The target is Sigma 54 modulation protein/ribosomal protein S30EA from Micromonosporaceae.

Target sequence: MSAVANPATVEDCLRVGAGFTQGDRNWIAEQFATLDARLAAFHADTTELEVSVKDRAARGQKVTLECWIAGRQKVVTTSLEDDLHAALNDVRDDLRRKLNDAKTKQEPRHNRHLRDNSLPEETELPEALQD

Starting nanobody sequence: QVQLQESGGGTVQPGGSLKLSCSAAPEFSDDIRAVGWFRQAPGQEREFVAGIYLRKDKTYYADSVKGRFTISRDNAMNAVYLQMNSVKAEDTAVYYCAASNRLPLLSTAGQYDYWGQGTQVTVSS

All structures and binding outcomes here are computed predictions, untested by experiment.

## Round 1: G110I

The replacement G110I improves predicted binding relative to the starting design. Gly110, in the binder's CDR3 loop, has no side chain and makes no lasting contact, whereas isoleucine rests against the target's Pro108 and Arg109. The binder also repositions, bringing its Leu105 and Thr108 against that arginine. The added packing probably accounts for the gain, and this variant becomes the current lead.

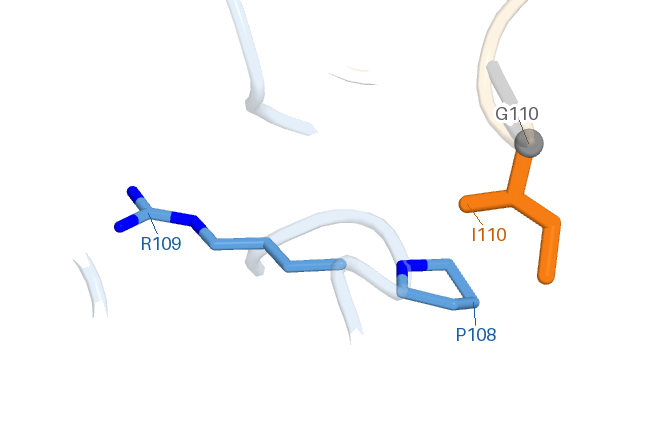
G110I beside target Pro108 and Arg109, with the old binder overlaid on the new pose (old residue gray, new side chain orange, target residues blue). Dashes in these pictures mark polar contacts in a single prediction; the text goes by what most predictions agree on, which may be fewer bonds.

## Round 2: Y53R

By the model's reckoning, the Y53R variant is a weaker binder than the current lead. Both side chains at this CDR2 position lie against the target's Thr46, although the pose moves. A flat ring may cover the threonine better than a flexible, charged chain does, but the contacts alone do not explain the loss. Tyr53 stays.

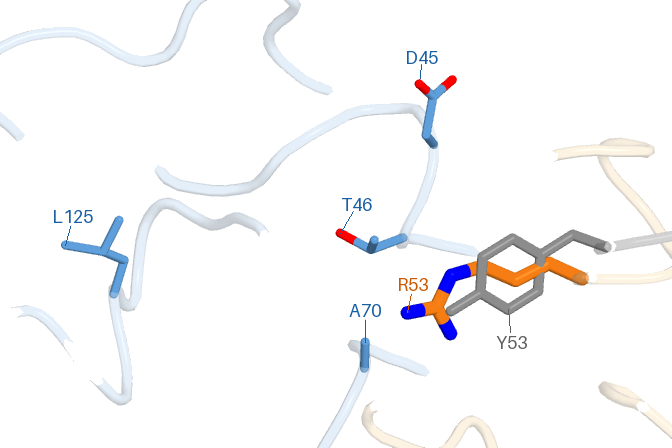
Y53R with target Asp45, Thr46, Ala70 and Leu125.

## Round 3: R102D and L103Y

Predicted binding with R102D and L103Y improves. In CDR3, Arg102 had formed a salt bridge with the target's Glu107; the shorter aspartate instead lies against target Trp68 and hydrogen-bonds to it. Tyr103 preserves leucine's packing with target Thr46, Glu48, Trp68 and Ala70 and its main-chain hydrogen bond to Gly71. It gives up target Ile69 but adds a hydrogen bond to Glu48, which a leucine side chain cannot make.

As the pose adjusts, the binder's Arg55 trades packing on target Glu48 for a salt bridge, while its Leu105 and Thr108 leave target Arg109. The new polar bonds plausibly outweigh the losses, though neither replacement can be credited alone. Both join G110I in the current lead.

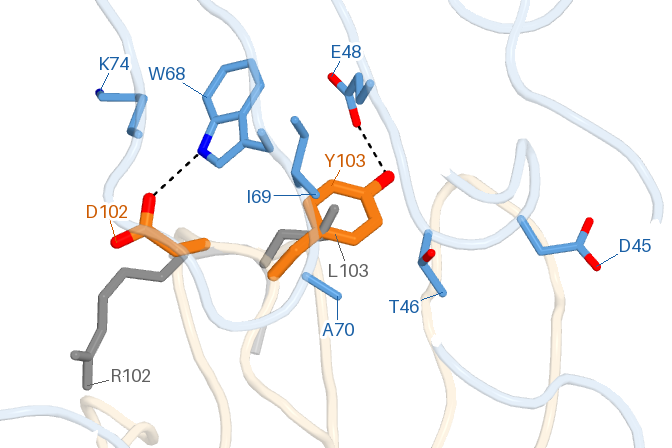
R102D and L103Y among target residues including Thr46, Glu48, Trp68 and Ala70.

## Round 4: Y60G

For Y60G, the binding prediction is essentially unchanged from the current lead. Tyr60 in CDR2 only grazes the target's Asp45 and Thr46, and glycine makes no persistent contact. The pose moves, but the ring appears to contribute little to recognition. The replacement is not kept.

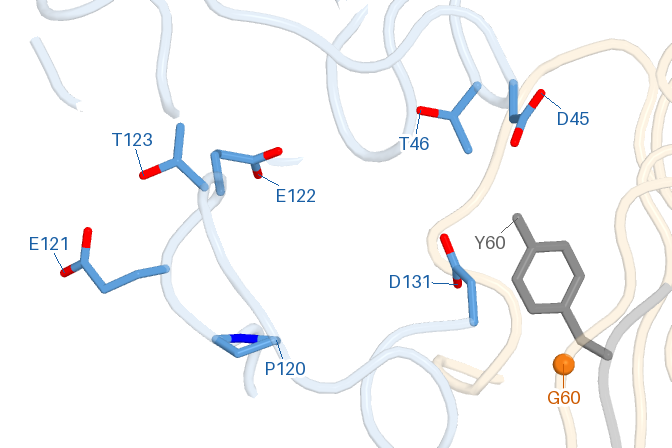
Y60G with target Asp45, Thr46 and the stretch from Pro120 to Thr123.

## Round 5: Y103A

The model rates the Y103A variant a far weaker binder than the current lead. Alanine lacks both the ring that covers target Thr46, Glu48, Trp68 and Ala70 and the hydroxyl that can bond to Glu48, and the variant cannot be placed reliably on the target. Since nothing else is replaced, the result points to the binder's Tyr103 as an anchor, and it is retained.

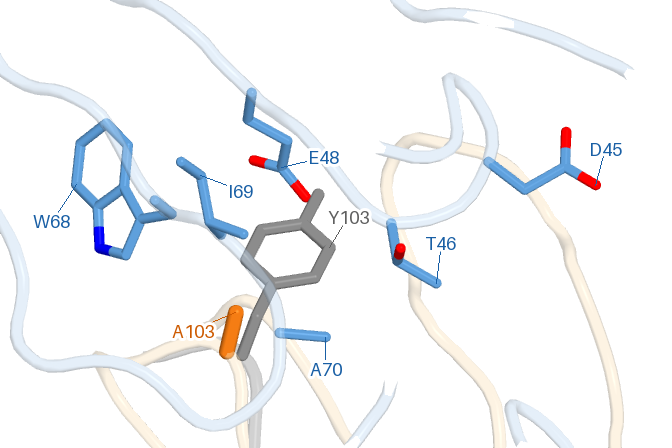
Y103A with target residues including Thr46, Glu48, Trp68 and Ala70.

## Round 6: R33Y

Computed binding with R33Y worsens sharply. Arg33 in CDR1 lies against the target's Glu48 and Trp68 and forms salt bridges with Glu48 and Glu50. With tyrosine there, no dependable pose emerges. Arginine offers a flat surface to the tryptophan and a positive charge to the glutamates, a combination that a neutral ring apparently cannot replace. The current lead stands.

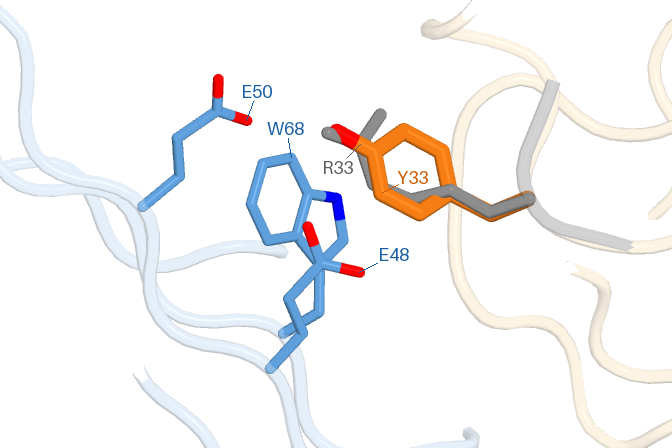
R33Y overlaid on the earlier design's pose, with target Glu48, Glu50 and Trp68.

## Round 7: R33F

The replacement R33F greatly weakens predicted binding relative to the current lead. Phenylalanine still meets the target's Trp68, but the salt bridges to Glu48 and Glu50 are gone, and in the altered pose the binder's Asp102 no longer packs against Trp68. Together with the tyrosine result, this suggests that aromatic contact is insufficient here without the charge. Arg33 remains.

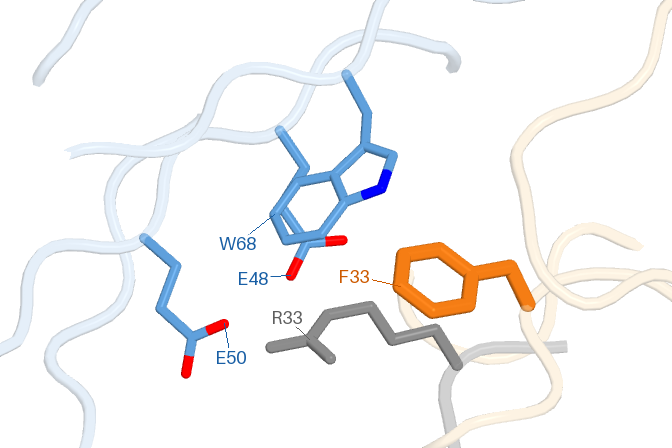
R33F with target Glu48, Glu50 and Trp68.

## Round 8: K58R and L105M

As modelled, the variant carrying K58R and L105M binds more weakly than the current lead. Arginine at CDR2 position 58 reproduces lysine's packing and salt bridge with the target's Asp45. In CDR3, Leu105 touches target Ala70 and Gly71, while methionine keeps only Gly71. Branched leucine may fit these small residues better, but the pose also moves and either replacement could be responsible. Neither is adopted.

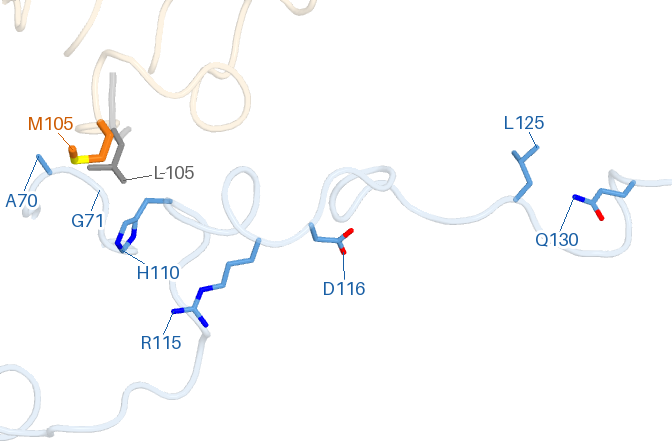
L105M with target residues including Ala70 and Gly71.

## Round 9: K58V and D102Q

Binding with K58V and D102Q is predicted to worsen greatly. Valine still touches the target's Asp45 but has no charge with which to form lysine's salt bridge. Glutamine loses aspartate's hydrogen bond to target Trp68 and only brushes that residue and Lys74. Polar interactions thus disappear from CDR2 and CDR3 together, and their shares of the cost cannot be separated. The current lead keeps Lys58 and Asp102.

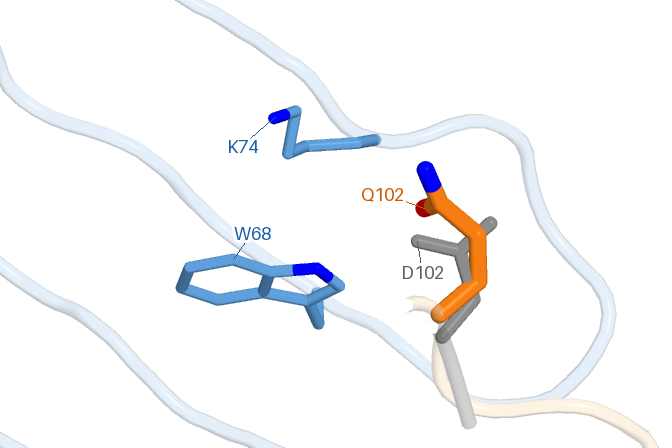
D102Q with target Trp68 and Lys74.

## Round 10: Y53E and Y103T

With Y53E and Y103T, predicted binding falls far below that of the current lead. Both of the binder's original rings lie against target Thr46, and Tyr103 also reaches Glu48, Trp68 and Ala70. The variant has no trustworthy pose from which to read new contacts. Threonine may be too small for this surface, and glutamate brings negative charge toward an already acidic region. Both replacements are discarded.

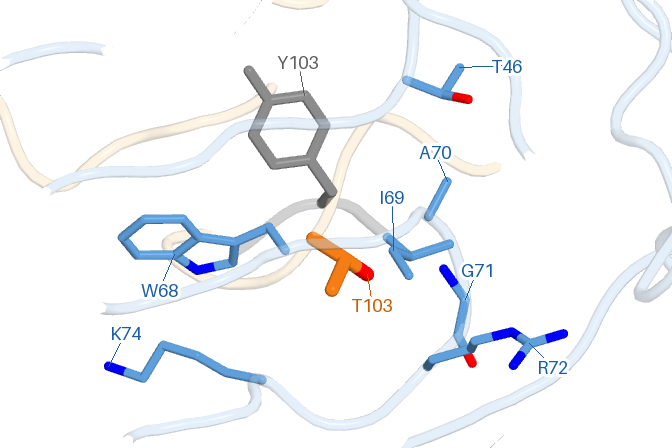
Y103T overlaid on the earlier design's pose, with target residues including Thr46, Trp68, Ala70 and Gly71.

## Round 11: L105R and Q111E

By the model's estimate, the variant with L105R and Q111E is a weaker binder than the current lead. Arg105 keeps leucine's contact with target Gly71 and reaches Leu125, but loses Ala70. Position 111 of CDR3 only skims target Gly71, whether it holds glutamine or glutamate. The loss of Ala70 echoes L105M and hints that this contact matters, although neither round isolates position 105. The pair is set aside.

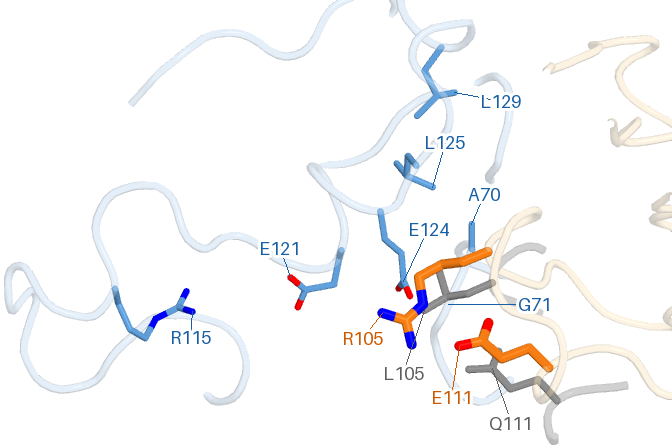
L105R and Q111E with target residues including Ala70, Gly71 and Leu125.

## Round 12: K56R and Y103I

Modelled binding with K56R and Y103I worsens by a wide margin. Lys56 in CDR2 hydrogen-bonds to the target backbone at Ala44 and Thr47 and rests on Asp45; arginine does the same and also reaches the Asp12 backbone and Cys13. Ile103 retains tyrosine's packing partners and main-chain bond but loses the hydrogen bond to target Glu48.

Elsewhere, the binder's Arg55 gains packing on target Glu48, and its Asp102 forms a salt bridge with target Arg109. Additional contacts evidently need not mean a better interface. Losing the tyrosine probably contributes, but the contacts do not explain the size of the drop. Neither replacement is kept.

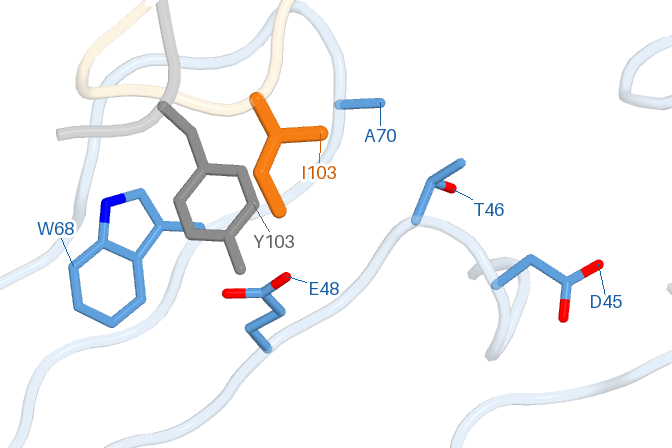
Y103I with target Asp45, Thr46, Glu48, Trp68 and Ala70.

## Round 13: Y103N and Q111N

The replacements Y103N and Q111N leave predicted binding much weaker than in the current lead. No convincing arrangement of the complex is found. The binder's Gln111 has only a glancing contact with target Gly71, so suspicion falls mainly on position 103. Asparagine can donate a hydrogen bond, but it lacks tyrosine's reach and broad packing surface. The current lead is unchanged.

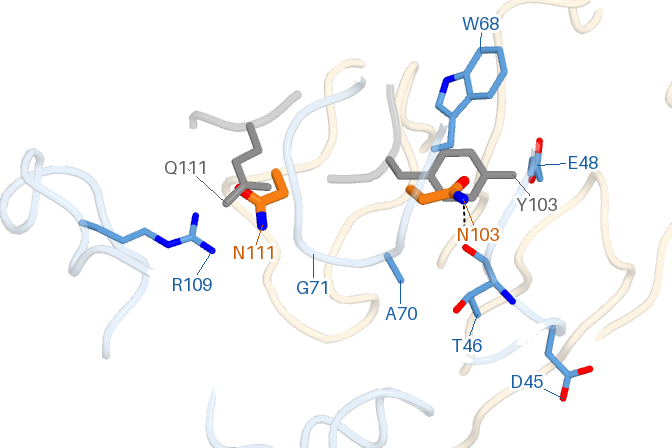
Y103N and Q111N with target residues including Glu48, Trp68, Gly71 and Arg109.

## Round 14: Y103V

The model judges the Y103V variant a weaker binder than the current lead. Valine still meets target Thr46, Glu48, Trp68 and Ala70 and keeps the main-chain bond to Gly71, but the hydrogen bond to Glu48 is lost. The binder's Arg55 also slips from a salt bridge with that glutamate to simple packing. New contacts from binder Lys56 to the target's Asp12 backbone, and from binder Asp102 to target Arg109, apparently do not compensate.

The loss is milder than with alanine, suggesting that nonpolar bulk does part of tyrosine's job, while the ring and hydroxyl supply the rest. Tyr103 stays.

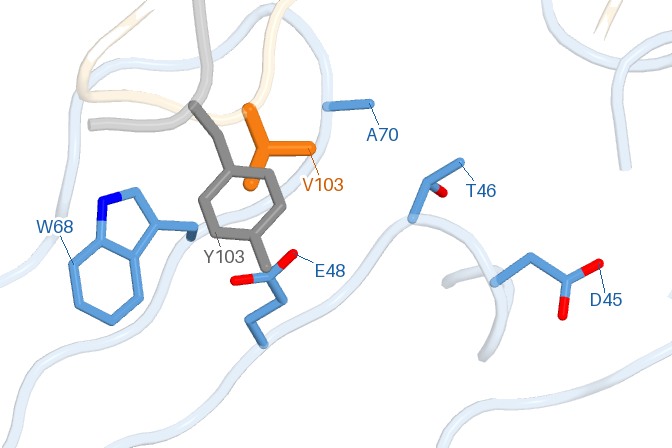
Y103V with target Asp45, Thr46, Glu48, Trp68 and Ala70.

## Round 15: L106M

Predicted binding with L106M holds at about the level of the current lead. Although the pose shifts, neither leucine nor methionine at this CDR3 position engages the target consistently. Exchanging similar nonpolar side chains outside the contact surface would be expected to matter little, and Leu106 is retained.

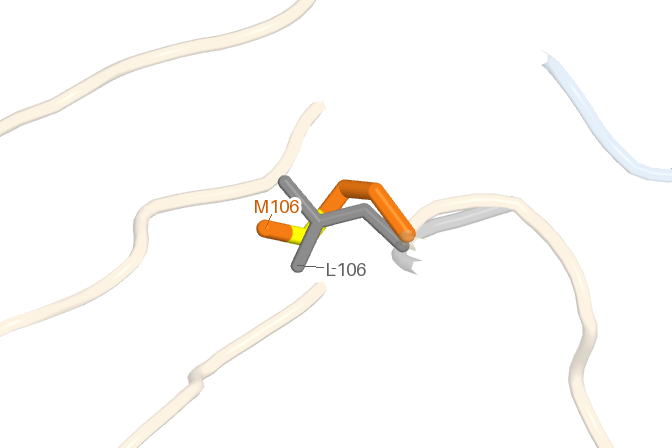
L106M with the old binder overlaid on the new pose and no target residue near enough to draw.

## Round 16: T59V

For T59V, computed binding is about the same as for the current lead. Valine swaps threonine's hydroxyl for a methyl group, and neither residue makes a stable target contact from this CDR2 position. In the shifted pose, target Arg109 gains a salt bridge with the binder's Asp102 and a hydrogen bond with the backbone of its Gln111. These bring no evident benefit, and the replacement is not carried forward.

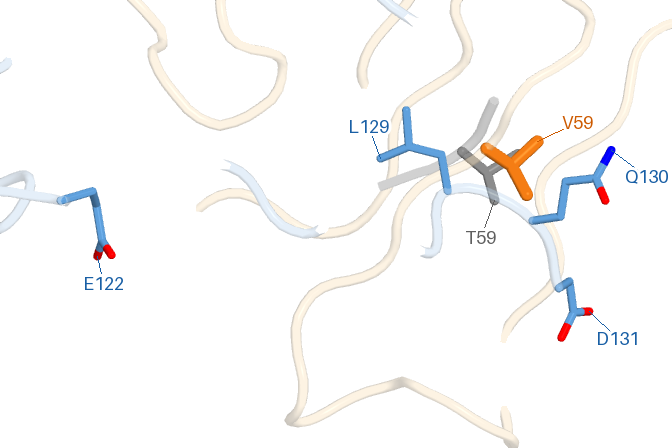
T59V with target Glu122, Leu129, Gln130 and Asp131.

## Round 17: Y103E and P104G

By the model's reckoning, the variant with Y103E and P104G is a far weaker binder than the current lead. Its placement is too uncertain to assign contacts. Glutamate puts a negative charge where tyrosine had bonded to the target's Glu48, which may cause repulsion. The binder's Pro104 touches target Ala70 and Gly71 only lightly, but glycine there could loosen CDR3. Either effect may contribute, and both replacements are dropped.

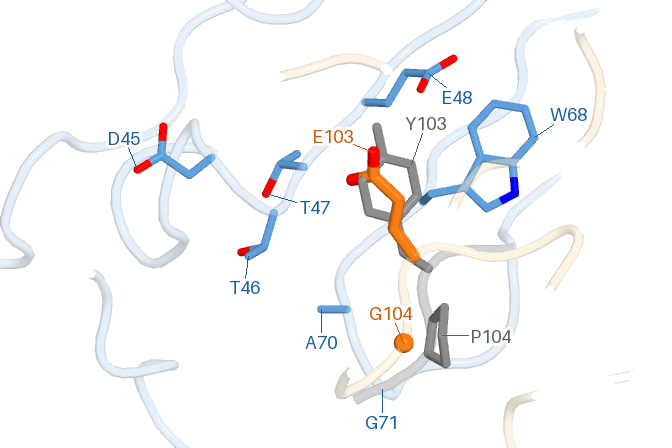
Y103E and P104G overlaid on the earlier design's pose, with target residues including Glu48, Trp68, Ala70 and Gly71.

## Round 18: S107E and I110L

Binding with S107E and I110L is expected to hold roughly steady. Position 107 of CDR3 makes no sustained contact as serine or glutamate. In the current lead, the binder's Ile110 merely grazes target Asn111, and leucine loses even that. The packing seen in round 1 has already faded, which may explain why position 110 tolerates this exchange. Neither replacement is adopted.

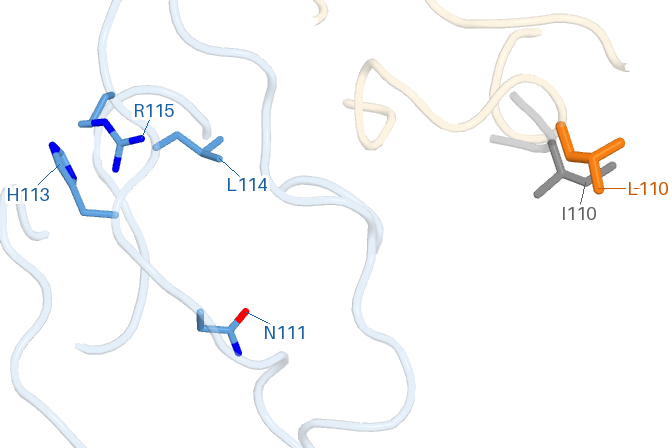
I110L with target Asn111, His113, Leu114 and Arg115.

## What the predictions favor

The best design overall is the lead from round 3, carrying G110I, R102D and L103Y. It is predicted to bind far better than the starting nanobody, and its interface is modelled with confidence.

Final sequence: QVQLQESGGGTVQPGGSLKLSCSAAPEFSDDIRAVGWFRQAPGQEREFVAGIYLRKDKTYYADSVKGRFTISRDNAMNAVYLQMNSVKAEDTAVYYCAASNDYPLLSTAIQYDYWGQGTQVTVSS

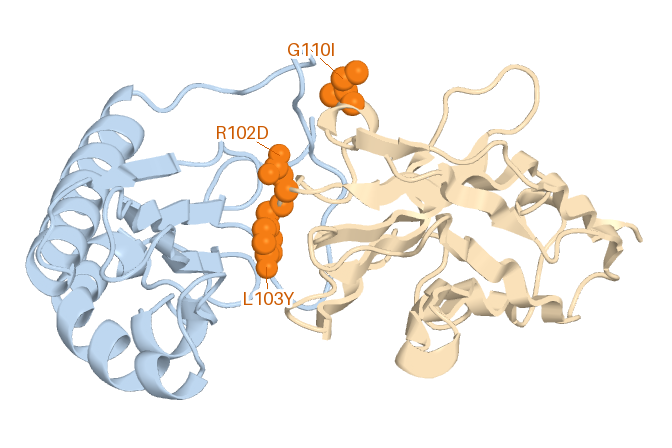
The whole final complex, with the target pale blue, the binder pale orange and the side chains that differ from the start as orange spheres.

The predictions favor a binder that meets the target's acidic Asp45, Glu48 and Glu50 with positive charge. Arginine at binder position 33 is the clearest case, pairing with the glutamates while lying against target Trp68. In CDR2, Arg55 engages the same glutamates despite its closeness to target Arg15, Lys58 pairs with target Asp45, and Lys56 bonds to the target backbone. Their individual importance is less certain, since Arg55 is never replaced and the lysines change only alongside other residues.

Beside these charges, the target surface formed by Thr46, Glu48, Trp68 and Ala70 is best served by tyrosine at binder position 103, which combines broad packing with a hydrogen bond. Support comes from a short hydrogen-bond acceptor, aspartate, at 102, an aromatic ring at 53 and a branched nonpolar leucine at 105. Isoleucine is favored over glycine at 110 in the starting design, although leucine later appears to serve equally well. Binder positions 59, 60, 106 and 107 tolerate the replacements tried without gaining from them.

The predictions argue most strongly against neutral aromatic residues at 33 and smaller side chains at 103. On the less direct evidence of paired replacements, they also discourage removing the charge at 58 or 102, placing acids at 53 or 103, putting longer chains at 105, and assuming that arginine can stand in for lysine at 56 or 58.